Engineer: The target is the EVE domain-containing protein from Pseudonocardia.

Target sequence: MTSGRWVWTSRPGAEAELGIGERSWCCSPATRAGDVGVVYRSRERKDVSHLVAVRSDADLTGDRPACLVRVVARFPEPLPLARMRADPVLQLWPALRACFVQRCSPVPDAVWARLCELLPIDALDDE

Starting minibinder: QERITINATATYDATSGILTARKGNFSLEFDLRKGVVTVEFNGRTWTFKSDDGDLEPDEDNEDADIFFNFDKRTVQLWAKDIVLIVKYSV

Analyst: All structures and binding effects here are computed predictions; none is measured.

Engineer: In the first trial, would mutating the binder's phenylalanine 48 to tyrosine and aspartate 65 to glutamine change binding?

Analyst: Yes, it is predicted to weaken, so the starting design stays as the template. Asp65 forms salt bridges with the target's Arg64 and Arg103, whereas neutral Gln65 only rests against target Cys26 and Arg64. Position 48 loses its faint touch on target Val101, and binder Asp63 its backbone hydrogen bond to Arg64. The missing charge may matter, but the mutations aren't separated.

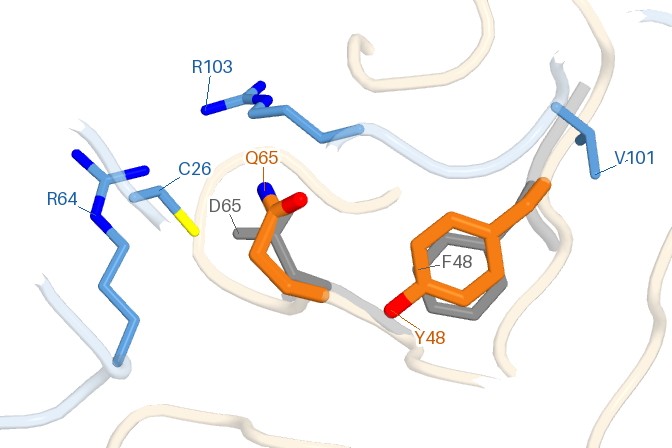
Aspartate 65 to glutamine and phenylalanine 48 to tyrosine near target Arg64, Val101 and Arg103, with old side chains gray, new ones orange and target residues blue. Throughout, dashed lines are the polar contacts of just the one model drawn; the description keeps to bonds found in a majority of the models.

Engineer: What affinity change is expected from aspartate 51 to glutamate?

Analyst: None to speak of, so the template stays. This loop residue keeps its contact with target Pro12, and the longer side chain reaches Ser42 and pairs with Arg11. An exposed salt bridge may barely repay the cost of shedding water.

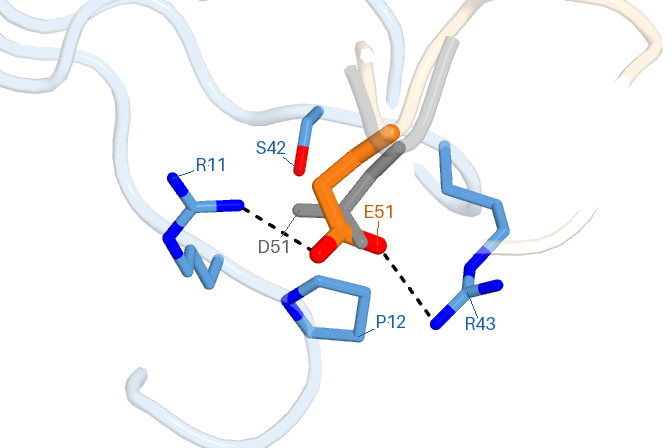
Aspartate 51 to glutamate beside target Arg11, Pro12 and Ser42.

Engineer: Is a variant with aspartate 51 to asparagine and phenylalanine 67 to leucine predicted to bind better?

Analyst: No, far worse, and it can't be placed reliably on the target. In the template, Asp51 touches target Pro12, while Phe67 extends from a strand onto Cys26, Cys27, Ser28, Pro29 and Pro65. Leucine may cover that patch poorly, though either mutation could be responsible.

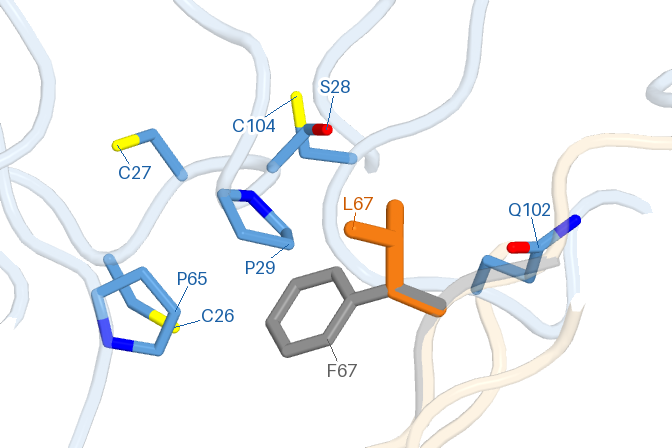
Phenylalanine 67 to leucine, overlaid on the template's pose, near target Cys26, Pro29 and Pro65.

Engineer: If the binder carried aspartate 52 to serine, would binding get stronger?

Analyst: No, it is predicted to weaken. From its loop, Asp52 hydrogen-bonds to the target's Tyr40 and the backbone of Arg43, and lies against Ser42 and Lys46. Serine holds none of these contacts, probably because it is shorter and uncharged.

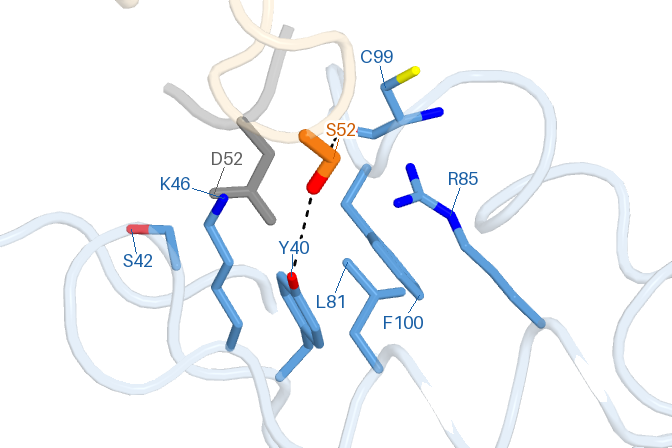
Aspartate 52 to serine near target Tyr40, Ser42 and Lys46.

Engineer: Would serine 50 to tyrosine with tryptophan 78 to glutamate bind any differently?

Analyst: Yes, far more weakly in the prediction, with no trustworthy binding arrangement. Ser50 hydrogen-bonds to the backbone of target Cys99 and touches Val101, and Trp78 covers target Leu60, Arg64 and Pro65. Tyrosine could crowd the first site, and glutamate offers little nonpolar surface to the second.

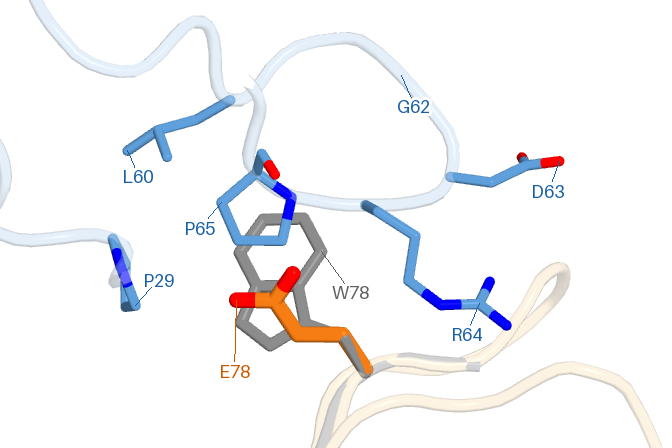
Tryptophan 78 to glutamate, overlaid on the template's pose, near target Leu60, Arg64 and Pro65.

Engineer: What is expected of glutamate 62 to glutamine plus alanine 64 to leucine?

Analyst: A decrease in predicted affinity. In the binder's helix, Gln62 keeps the backbone hydrogen bond to target Arg64, adds one to Arg103 and touches Arg11. Leu64 grazes Arg103, where alanine grazed Arg64. However, binder Ser50 stops packing against target Cys99, and binder Asp63 loses its bond to Arg64, which may outweigh the gains.

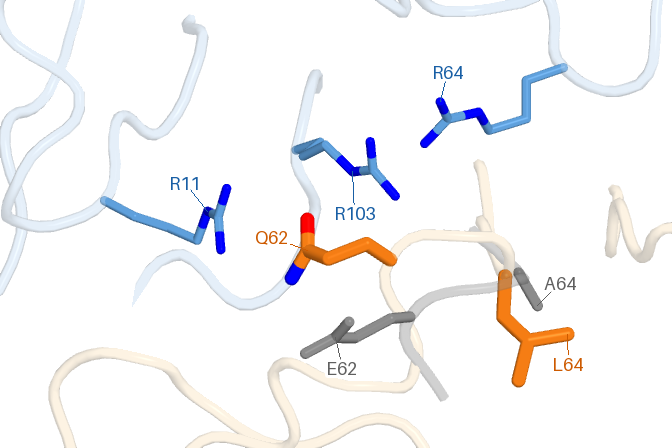
Glutamate 62 to glutamine and alanine 64 to leucine near target Arg11, Arg64 and Arg103.

Engineer: Do lysine 49 to glutamate and phenylalanine 68 to glutamine make a better binder?

Analyst: No, the prediction is comparable, and neither is kept. Either residue at 49 only brushes target Val101. Gln68 gives up the ring's packing against target Gln102 but retains the backbone hydrogen bond, suggesting the ring is dispensable.

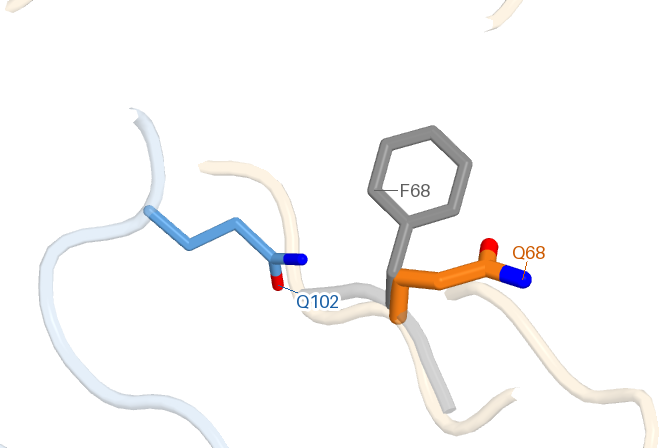
Phenylalanine 68 to glutamine beside target Gln102.

Engineer: Would lysine 49 to phenylalanine strengthen binding?

Analyst: No, modelled binding weakens instead. Both side chains make only glancing contact with target Val101, so the contacts don't explain the loss.

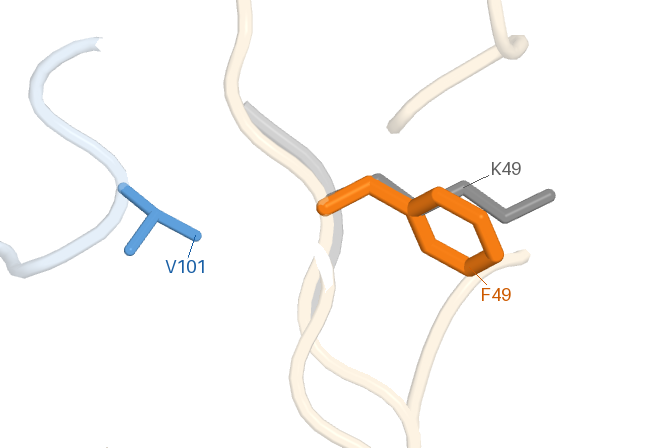
Lysine 49 to phenylalanine near target Val101.

Engineer: Would arginine 33 to histidine with phenylalanine 67 to tyrosine make any difference?

Analyst: Yes, predicted binding is far weaker. Arg33 skims target Arg97 and Cys99, and histidine only Arg97. Tyr67 stays on most of the target patch that phenylalanine covers but loses Cys26. Its hydroxyl may fit badly there, although this trial can't apportion the blame.

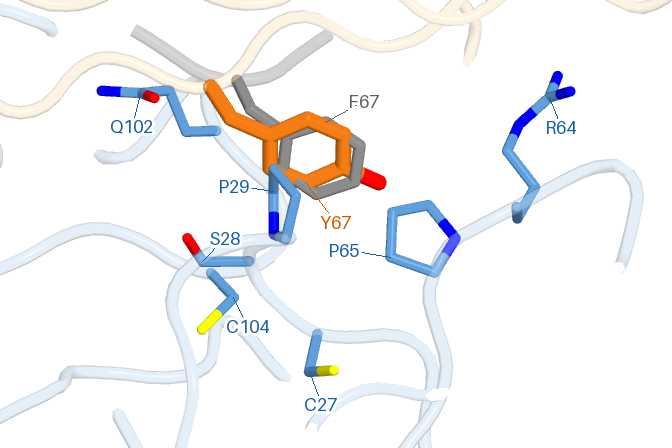
Phenylalanine 67 to tyrosine near target Cys27, Ser28, Pro29 and Pro65.

Engineer: What is the expected change for glutamine 1 to arginine plus phenylalanine 70 to leucine?

Analyst: A large decrease, leaving the binder's position uncertain. In the template, Gln1 hydrogen-bonds to the backbone of target Asp63, and the loop residue Phe70 rests on target Pro94. Aromatic rings stack well on proline, which leucine may not match, but either mutation could contribute.

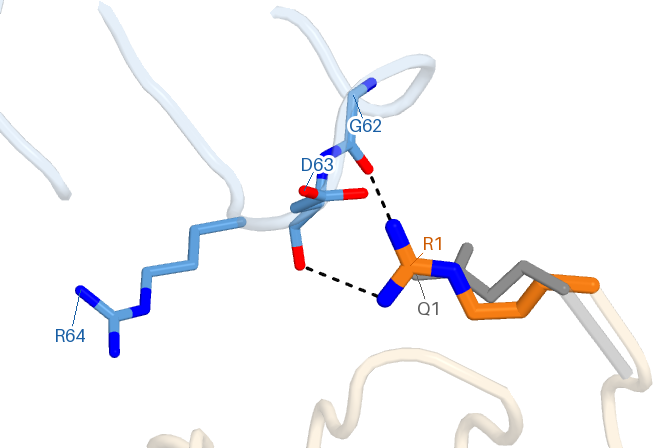
Glutamine 1 to arginine near target Gly62, Asp63 and Arg64.

Engineer: Is the binder better with its aspartate 63 to isoleucine and alanine 64 to leucine?

Analyst: No, it is predicted to be far worse. Leu64 now packs against the target's Asp63 and Arg64, but Ile63 lacks the backbone hydrogen bond that aspartate made to Arg64. Since isoleucine has the same backbone groups, the helix may have shifted.

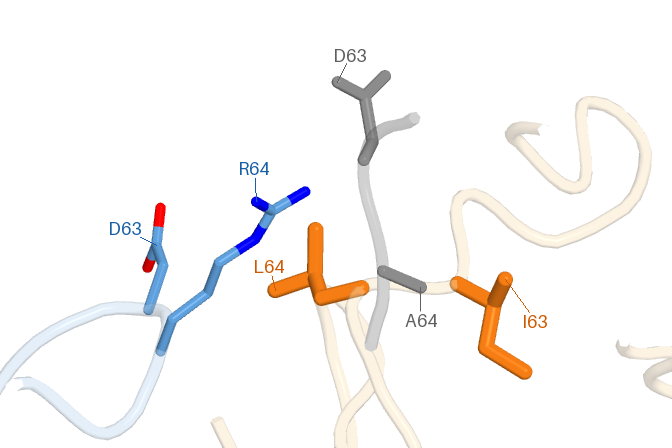
Binder alanine 64 to leucine and aspartate 63 to isoleucine beside target Asp63 and Arg64.

Engineer: With serine 50 to lysine and phenylalanine 67 to isoleucine, would binding get stronger?

Analyst: No, it is expected to weaken greatly, and no dependable complex emerges. Lysine may be too long for serine's place against target Cys99 and Val101, and branched isoleucine lacks the flat face that Phe67 offers target Pro29 and Pro65. Their effects can't be separated.

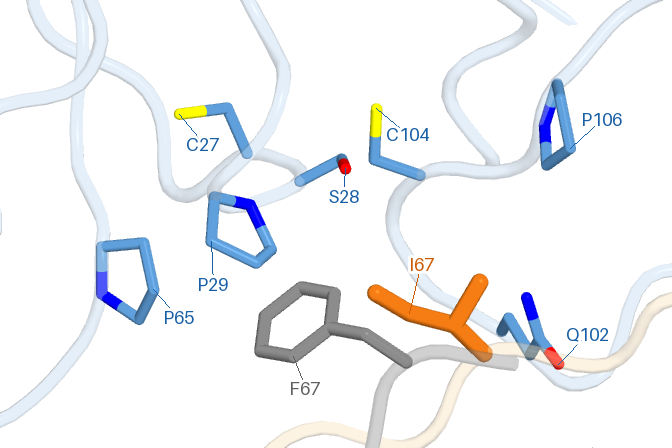
Phenylalanine 67 to isoleucine near target Cys27, Pro29 and Pro65.

Engineer: Would leucine 32 to phenylalanine with lysine 49 to isoleucine bind any differently?

Analyst: Yes, more strongly by prediction, and this becomes the template. From its loop, Leu32 only grazes target Arg97, Ala98 and Cys99, while the larger Phe32 settles onto Ala98. Ile49, like lysine, just brushes target Val101, though branched residues generally suit strands. Better packing or a steadier strand could explain the gain, so credit goes to the pair.

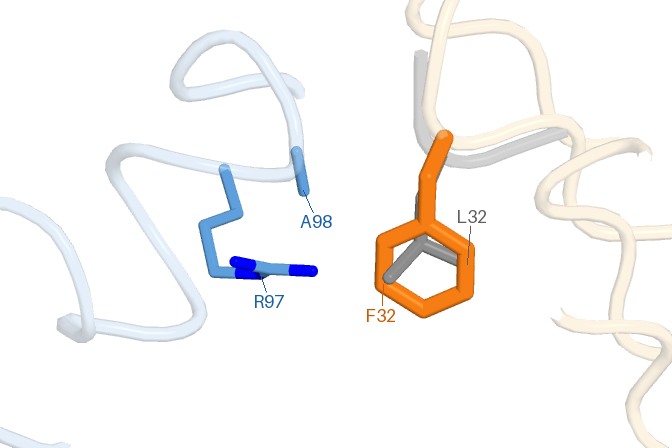
Leucine 32 to phenylalanine beside target Arg97 and Ala98.

Engineer: What is expected from phenylalanine 68 to threonine?

Analyst: An increase in predicted affinity, and the template takes it on. Threonine keeps the backbone hydrogen bond to target Gln102 and swaps ring packing for a side-chain hydrogen bond. Binder Ile66 also comes to rest on Gln102, and Asn69 on target Pro106. Glutamine made no such extra bond, so a short, strand-friendly residue with a hydroxyl may be what lets this strand sit closer.

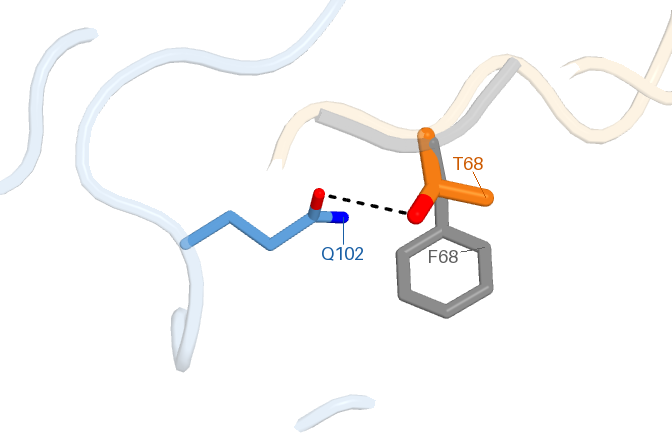
Phenylalanine 68 to threonine beside target Gln102.

Engineer: Is phenylalanine 67 to threonine predicted to be better?

Analyst: No, far worse, with no convincing placement on the target. This mutation comes alone, so the loss belongs to position 67. Small, polar threonine presumably can't cover the target surface from Cys26 to Pro29 and Pro65. With the earlier paired mutations, that suggests a need for phenylalanine's particular shape.

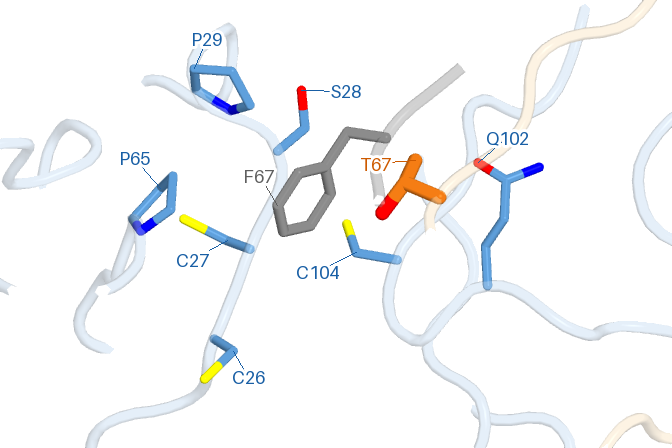
Phenylalanine 67 to threonine near target Cys26, Pro29 and Pro65.

Engineer: If the binder carried glycine 17 to aspartate and aspartate 51 to glutamate, would binding get stronger?

Analyst: Yes, it is predicted to, and both join the template. Gly17 has no lasting contact, whereas Asp17 forms a salt bridge with target Arg97. Glu51 loses the salt bridges that Asp51 makes in this template with target Arg11 and Arg43, but keeps Pro12 and the backbone bond to Arg43, and adds Ser42. Its neutral result alone hints that Asp17 helps, but that was on a different template.

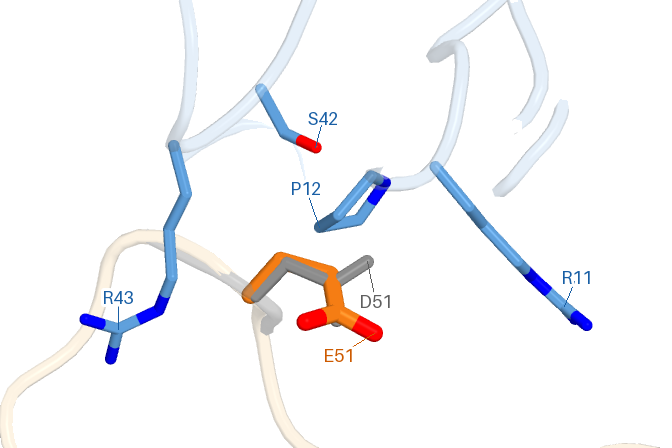
Aspartate 51 to glutamate near target Arg11, Pro12, Ser42 and Arg43.

Engineer: Would aspartate 54 to proline with lysine 87 to threonine alter binding?

Analyst: No, predicted binding is essentially unchanged, and the template stays. Neither the loop position 54 nor the strand position 87 steadily touches the target, before or after.

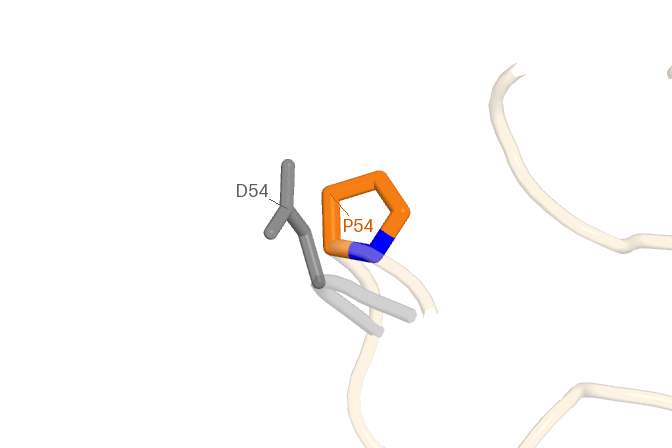
Aspartate 54 to proline, with no target residue close enough to draw.

Engineer: What is the expected change for glycine 35 to leucine plus serine 50 to tyrosine?

Analyst: A large decrease, so neither is kept. Tyr50 still touches target Val101 but loses serine's packing and hydrogen bond with Cys99. Leu35, like glycine, only skims the target around Ala98. Meanwhile binder Phe30 comes away from Ala98 and Val101, and Phe32 from Ala98, as though the added bulk wedges the surfaces apart.

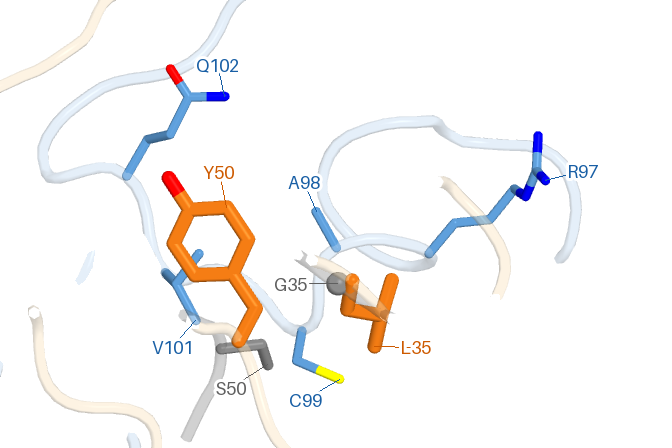
Serine 50 to tyrosine and glycine 35 to leucine near target Ala98, Cys99 and Val101, with the old binder overlaid on the new pose.

Engineer: Which design is best overall?

Analyst: The one combining glycine 17 to aspartate, leucine 32 to phenylalanine, lysine 49 to isoleucine, aspartate 51 to glutamate and phenylalanine 68 to threonine. It is predicted to bind far better than the start, with a confidently modelled interface.

Final sequence: QERITINATATYDATSDILTARKGNFSLEFDFRKGVVTVEFNGRTWTFISEDGDLEPDEDNEDADIFTNFDKRTVQLWAKDIVLIVKYSV

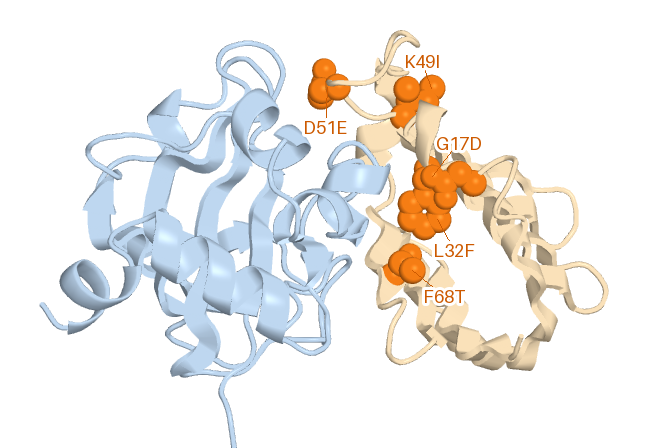
The final complex, with the target pale blue, the binder pale orange and the side chains that differ from the start as orange spheres.

Engineer: What does this target want from a binder?

Analyst: The predictions favor aromatic rings on its nonpolar patches: binder Phe67 on the surface around Pro29 and Pro65, Trp78 by Leu60, Phe70 on Pro94, and Phe30 and Phe32 around Ala98. They also favor acids facing its basic residues: binder Asp52 by Tyr40 and Lys46, Asp65 between Arg64 and Arg103, and Asp17 at Arg97, which binder Tyr12 also hydrogen-bonds. Small hydroxyl side chains suit the close approaches, with Ser50 against the target's Cys99 backbone and Thr68 against its Gln102. Single mutations support Asp52, Phe67 and Thr68, while the rest relies on paired mutations or contacts alone.

The predictions argue against replacing Phe67, trimming Asp52 to serine or putting phenylalanine at 49. Less certainly, they disfavor removing the charge at 65, adding bulk at 35, 50 or 64, and disturbing the binder helix that holds the target's Arg64.